The target is a type IV toxin-antitoxin system AbiEi family antitoxin domain-containing protein from Corynebacterium belfantii.

Target sequence: MKSYEATEILSDLASQQWGLFTSAQAKDSGVDLPSLRRLEKRGVFTRVRHGVYASTTTVLSTELELKALWLSLQPNLMAAERISDPSLVADAVVSHTTAAEVWEIGDLWPDGIHFTVNRRRRSRQTDVQFHRADLADSDWVVHPASGLPITTVPRTILDLAQSGHEPDHLL

Starting nanobody, numbered sequentially along the chain: QVQLVESGGGLVQPGRSLRLSCAASGYGSGFFRRAWYRQAPGKQRELVASINSRGRAKYADSVKGRFTISRDNGKNTVYLQMNSLKPEDTAVYYCNVSYGRYWGQGTQVTVSS

The predicted pose of the binder on its target:
Amino acid sequence: MKSYEATEILSDLASQQWGLFTSAQAKDSGVDLPSLRRLEKRGVFTRVRHGVYASTTTVLSTELELKALWLSLQPNLMAAERISDPSLVADAVVSHTTAAEVWEIGDLWPDGIHFTVNRRRRSRQTDVQFHRADLADSDWVVHPASGLPITTVPRTILDLAQSGHEPDHLL
Amino acid sequence: QVQLVESGGGLVQPGRSLRLSCAASGYGSGFFRRAWYRQAPGKQRELVASINSRGRAKYADSVKGRFTISRDNGKNTVYLQMNSLKPEDTAVYYCNVSYGRYWGQGTQVTVSS
């Protein structure tokens, strides 16, 4: 496969997912890992998180890294597939202090990226924490600006209070 | 390529002030907190101050009332105004994004008579 053909395929994937794609999604679209690595070395794509890439023209940010981490939790599934199925959404929802940051609520010390998950997960990344819970559909929404599944404001406040945060810092 | 450039450090006498700046490029401004850390010789790096996109700040107890963090999202820059400096504030000061994934080279602050 020529590099311009691989670039076109990967750019199309990225356009559907905030400028992001996983190496698994690339492979499923016919772009093997050696081809992806060559494009990265040439500066066409950059790695945002392990196994997740963006076009070099995409502006890196903590929000983009949050999206990359979320994609990495189900790397074979496109974002639209996951968001359209509540049972797939409940597998990973932005929560706790990260949800507070996305909602721009609370006066909290930054302590990493938090997801609530419906099965046990461990992170090899020191800045990522998982909280195991079975969220009801009413406990989360798709955040209007970020497009990510996130615990509602009331659930976020409840989660933080249960984690020992002071009520004055939650308001 | 993410680049963070701290500036504004120096040698000052106790009781004086310094203003630190951290200009970021290749990393977007957003609703996530920006933060200043410091590391004194022989000590672990510690969080000094953080600020959210609305300008709400949180401070370590050791600097509360003396330091003020601010941000200019249009310039992608975070500031630390350090007043009433003490010898205990002597450290390399770092700004960071992404919860410690990207760091600047730091700027030295030395408070000594």

Every structure and every effect on binding described here comes from computation, not from an experiment.

## Positions 56 and 102

Is pairing p.Arg56Pro with p.Tyr102Ala in the nanobody a gain, a loss or a wash? A large predicted loss against the starting design, our first baseline.

Binder Arg56 in CDR2 only grazes target Gly106, and Tyr102 in CDR3 grazes target Leu60 and Glu65. The candidate cannot be placed reliably on the target, which such light contacts don't explain. Either mutation could be responsible.

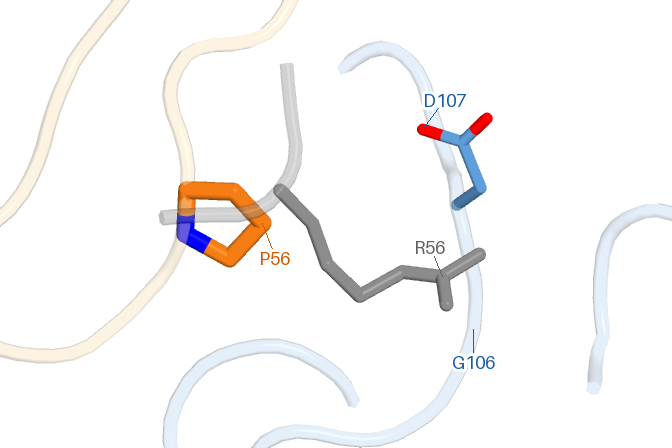
The p.Arg56Pro site beside target Gly106 and Asp107, with the old side chain gray, the new one orange and target residues blue. The close-ups each come from a single predicted structure, whose polar contacts are dashed; the text goes by what most predictions agree on, which may be fewer bonds.

## Glutamate at 54

What's the call on p.Arg54Glu: keep, cut or indifferent? Cut, as predicted binding worsens.

Binder Arg54 in CDR2 rests against target Glu104. Glutamate would put two negative charges side by side, a plausible reason why this candidate finds no convincing bound position.

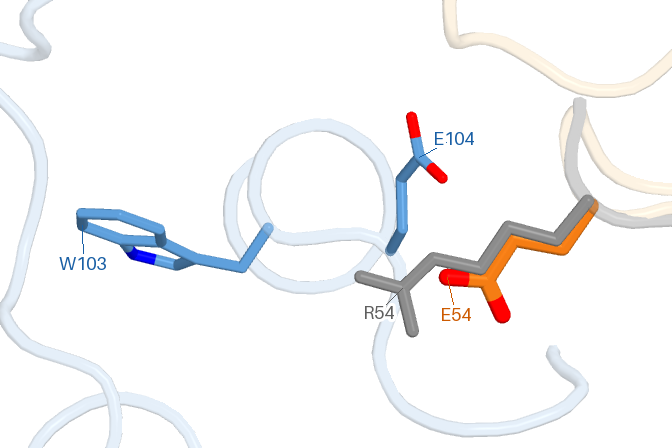
The p.Arg54Glu mutation with target Trp103 and Glu104.

## Asparagine at 54

Would p.Arg54Asn outcompete the baseline for the target? Yes, the prediction is that it would, and it becomes the new baseline.

Asparagine only brushes target Glu104, so a positive charge appears unnecessary here. Binder Arg33 gains packing against target Leu108 and binder Ser50 hydrogen-bonds to that leucine's backbone, while binder Phe32 leaves target Val102. The benefit may therefore be indirect.

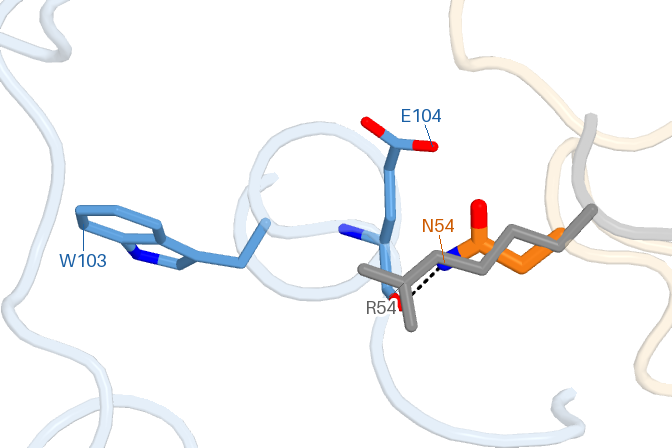
The p.Arg54Asn mutation with target Trp103 and Glu104.

## Glycine at 32

How would p.Phe32Gly change the interaction? It is predicted to stay about the same, and the baseline stands.

Binder Phe32 in CDR1 lies against target Thr62, Glu63, Thr98 and Glu101, whereas glycine just skims Thr62 and Glu101. Its neighbors lose some contacts and gain others. New packing of binder Tyr27 on target Glu65 and binder Phe31 on target Thr62 may offset the missing ring.

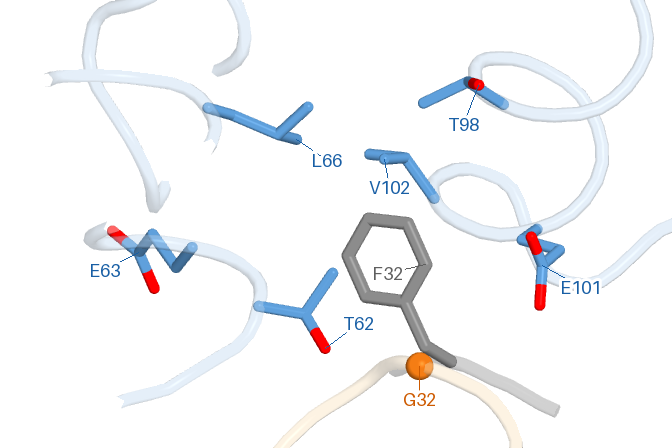
The p.Phe32Gly site among target Thr62, Glu63, Thr98 and Glu101.

## Valine at 32

How does p.Phe32Val rate as a modification? Harmful to predicted binding, so phenylalanine stays.

Like glycine, valine hardly reaches target Thr62 and Glu101, so its own contacts don't explain the difference. The extra packing by binder Tyr27 and Phe31 is absent this time, perhaps because a branched side chain leaves the loop less free to adjust.

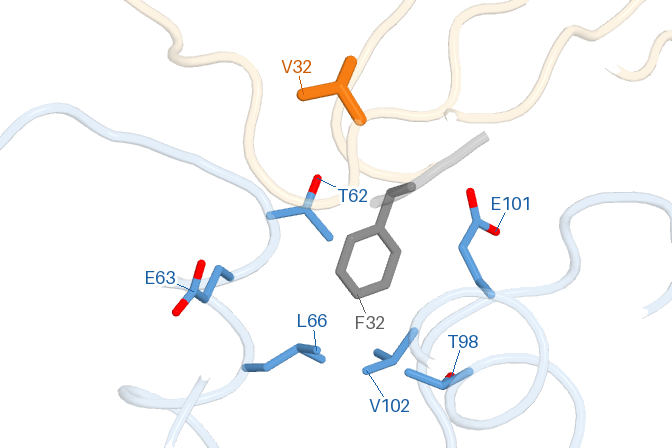
The p.Phe32Val site among target Thr62, Glu63, Thr98 and Glu101.

## Tyrosine at 35

Does p.Ala35Tyr retain, exceed or fall short of the baseline's binding? It is predicted to fall short and is dropped.

At the end of CDR1, tyrosine presses against target Pro110, which alanine only grazes. However, binder Arg33 loses its salt bridge to target Glu101 and its packing on Leu108, and binder Phe32 loses target Thr98. The added bulk seems to unsettle nearby contacts.

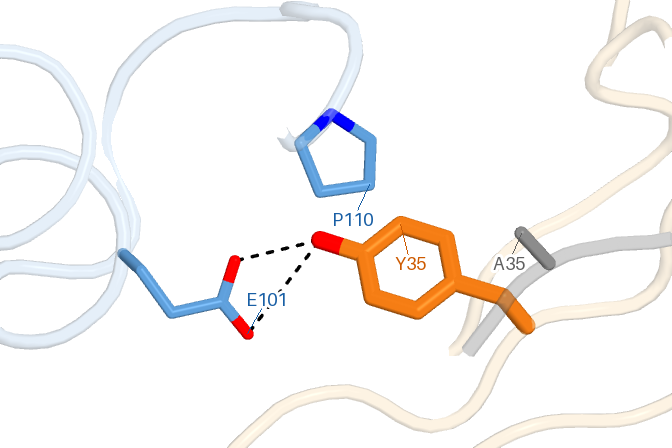
The p.Ala35Tyr mutation near target Glu101 and Pro110.

## Positions 33 and 52

A quick check on p.Arg33Pro plus p.Asn52Arg: gain, loss or wash? A predicted gain, and both join the baseline.

Binder Arg33 in CDR1 forms a salt bridge with target Glu101 and hydrogen-bonds to the backbone of Gly106 and Leu108. Proline gives up these bonds and sits against target Glu101 and Pro110. In CDR2, where Asn52 makes little contact, arginine lies along target Glu104 and bonds to the backbone of Ile105 and Gly106. Binder Lys58 also gains a salt bridge to target Asp107.

Arginine suits exposed backbone carbonyls and may reach this target loop better from position 52, but neither mutation can be credited alone.

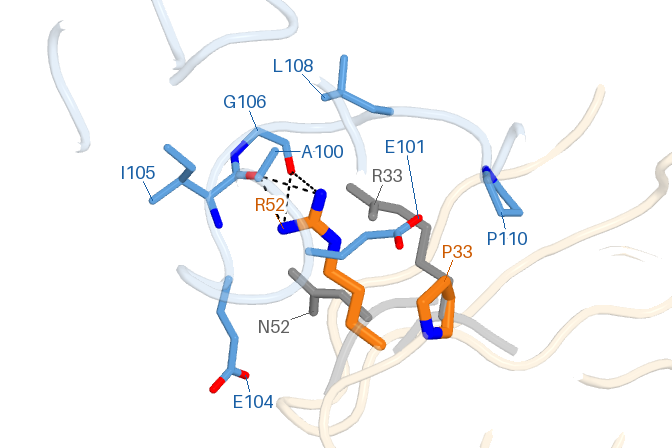
The p.Arg33Pro and p.Asn52Arg mutations with target Glu101, Glu104, Ile105, Gly106 and Pro110.

## Positions 27 and 52

Would a candidate with p.Tyr27Glu and p.Arg52Lys outcompete the baseline? No, it is expected to lose by a wide margin.

Binder Tyr27 in CDR1 covers target Leu60, Ser61 and Thr62 and hydrogen-bonds to Thr62 and Glu65. Glutamate removes the ring and would bring like charge toward Glu65, while lysine at 52 lacks arginine's broad hydrogen-bonding head. No dependable complex emerges, and either change could be why.

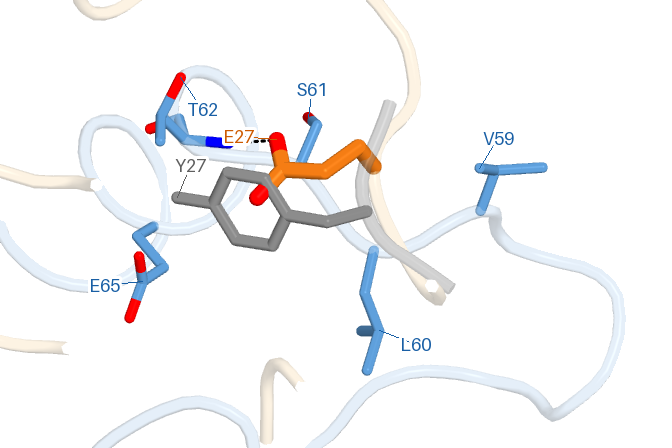
The p.Tyr27Glu site beside target Leu60, Ser61, Thr62 and Glu65.

## Positions 50 and 101

How would p.Ser50Asp with p.Arg101Asp change the interaction? They would greatly weaken it, according to the prediction.

Binder Ser50 in CDR2 sits against target Trp109 and Pro110, probably a poor place for a charge. Binder Arg101 in CDR3, though close to target Arg49, forms a salt bridge with Glu65 and touches Asp127. Aspartate could repel both acids, but the candidate has no trustworthy placement to confirm this.

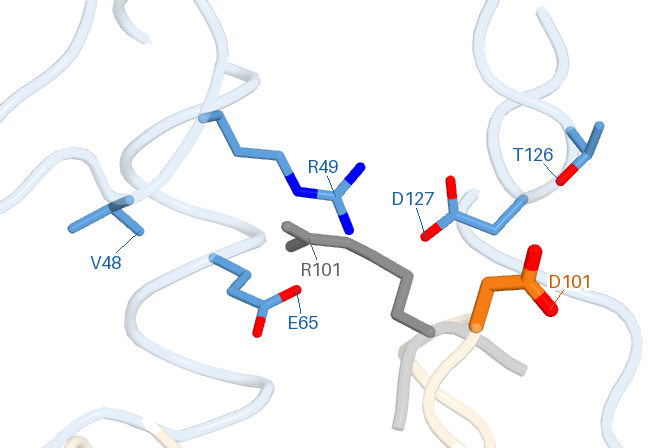
The p.Arg101Asp mutation laid onto the baseline's pose, with target Arg49, Glu65 and Asp127.

## Positions 33 and 54

How should we rate p.Pro33Tyr together with p.Asn54Asp? Very harmful to computed binding.

Tyrosine meets the same target residues as proline, Glu101 and Pro110. Binder Asn54 hydrogen-bonds to target Glu104 in the current baseline, and aspartate replaces that bond with a close approach of like charges. Binder Arg56 also loses its bond to the backbone of target Leu171. Repulsion would fit the earlier glutamate result, although tyrosine may contribute.

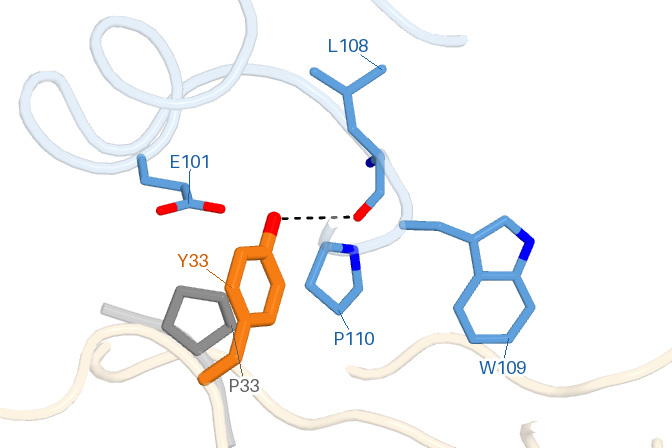
The p.Pro33Tyr site with target Glu101, Leu108, Trp109 and Pro110.

## Positions 28 and 29

With p.Gly28Asn and p.Ser29Ala, does binding match, exceed or fall short of the baseline? It is predicted to exceed it, and both are carried forward.

In CDR1, Asn28 keeps glycine's backbone-to-backbone hydrogen bond with target Leu60 and adds one with Thr62. Ala29 lightly touches Thr62, where serine has no steady contact. Binder Phe32 loses packing on target Leu66 and Thr98. Because the new bond uses the backbone, the pair may work by adjusting loop shape.

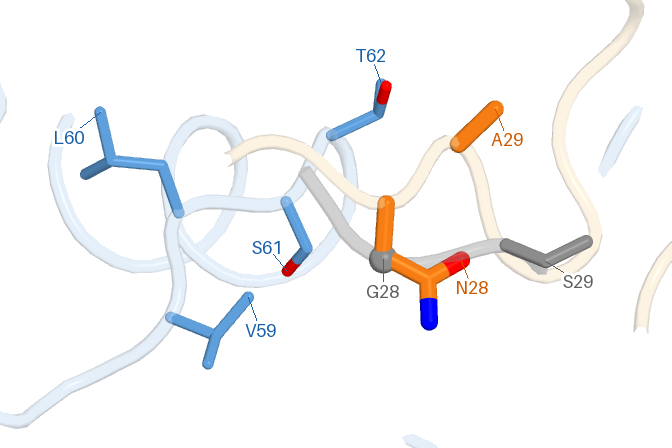
The p.Gly28Asn and p.Ser29Ala mutations along target Val59 to Thr62.

## Aspartate at 58

Is p.Lys58Asp a gain, a loss or a wash? A large loss in predicted binding.

Binder Lys58 in CDR2 makes a salt bridge and a backbone hydrogen bond with target Asp107, and lies against Leu108 and Trp109. With aspartate, no credible bound arrangement appears. It is probably too short for that packing, and its charge would oppose Asp107.

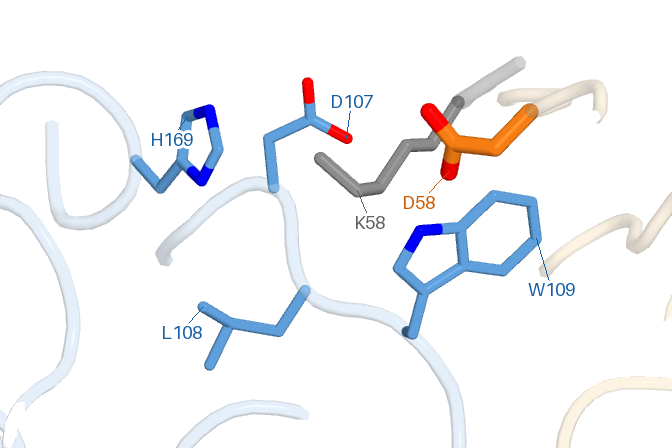
The p.Lys58Asp site beside target Asp107, Leu108 and Trp109.

## Positions 28 and 52

Keep, cut or indifferent on p.Asn28Ala with p.Arg52Asn? Cut, since modelled binding worsens sharply.

Binder Arg52 now bonds to the backbone of target Ala100, Ile105 and Gly106, a span asparagine is unlikely to cover. Alanine could in principle keep Asn28's backbone bonds to target Leu60 and Thr62. That points toward position 52, but the candidate's placement is uncertain and neither mutation is tested alone.

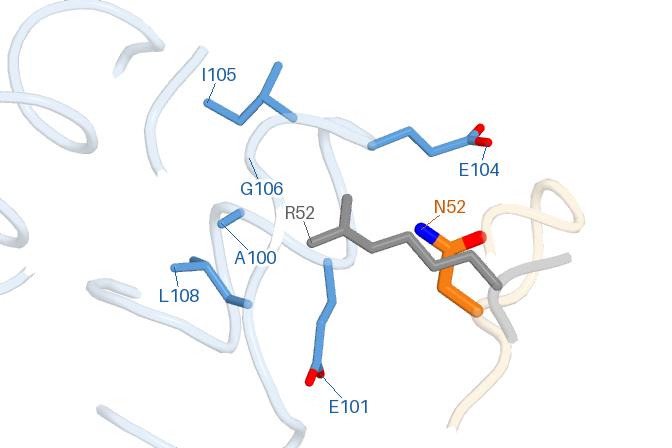
The p.Arg52Asn mutation laid onto the baseline's pose, with target Ala100, Glu104, Ile105 and Gly106.

## Positions 54 and 101

Would p.Asn54Gly plus p.Arg101His beat the baseline to the target? No, this candidate is predicted to lose.

Glycine gives up Asn54's hydrogen bond to target Glu104. Histidine avoids the like-charge pairing with target Arg49 and hydrogen-bonds to both Arg49 and Asp127, but forfeits the salt bridge to Glu65. The losses at the two sites seem to outweigh the new bonds.

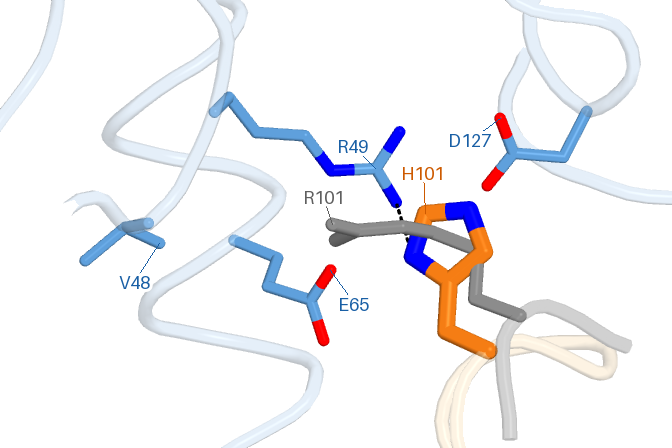
The p.Arg101His site with target Arg49, Glu65 and Asp127.

## Positions 26 and 101

What would p.Gly26Leu with p.Arg101His do to the interaction? They are expected to weaken it severely.

Binder Gly26 in CDR1 only skims target Leu60, and this candidate yields no reliable complex to inspect. Histidine presumably sacrifices the bridge to target Glu65 again, while leucine may strain the loop beside binder Tyr27.

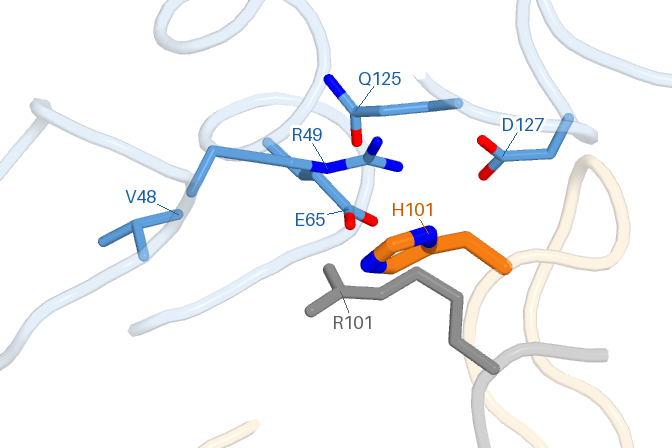
The p.Arg101His site among target Arg49, Glu65, Gln125 and Asp127.

## What this target wants

The best design carries p.Gly28Asn, p.Ser29Ala, p.Arg33Pro, p.Asn52Arg and p.Arg54Asn. Its predicted binding is far better than the starting design's, with moderate confidence in the modelled interface.

Final sequence: QVQLVESGGGLVQPGRSLRLSCAASGYNAGFFPRAWYRQAPGKQRELVASIRSNGRAKYADSVKGRFTISRDNGKNTVYLQMNSLKPEDTAVYYCNVSYGRYWGQGTQVTVSS

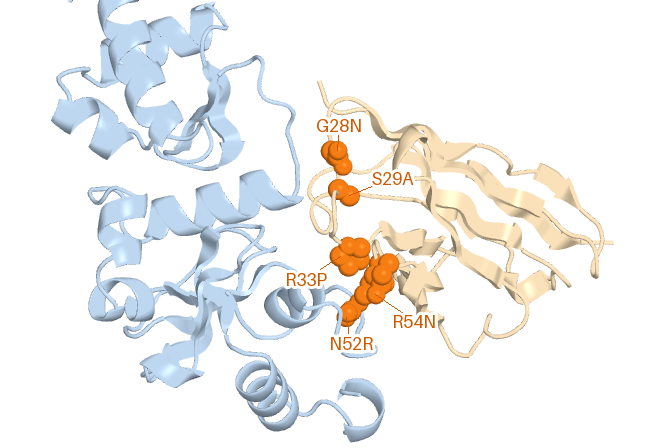
The final complex, with the target pale blue, the binder pale orange and side chains that differ from the start as orange spheres.

The predictions favor long, positive side chains facing this acidic surface. The clearest case is binder Lys58 against target Asp107. Paired mutations also suggest keeping Arg52 for the target backbone around Ile105 and Gly106, and Arg101 for target Glu65. Position 54 differs: beside target Glu104, neutral asparagine does better than either arginine or glutamate.

In CDR1, they favor Asn28 with Ala29 along target Leu60 to Thr62, Pro33 when partnered with Arg52, and probably the hydrogen-bonding ring of Tyr27. In CDR3, Ser98 and Tyr99 bond to target Glu65 and Glu101 respectively, though neither is tested. Binder Phe32 can give way to glycine, but valine there costs predicted binding.

Above all, the predictions argue against new acidic residues at this interface, since every candidate that adds one fares worse. They also discourage tyrosine's bulk at position 35, and they suggest caution at lightly contacting positions such as 26, 56 and 102, where changes feature in large predicted losses.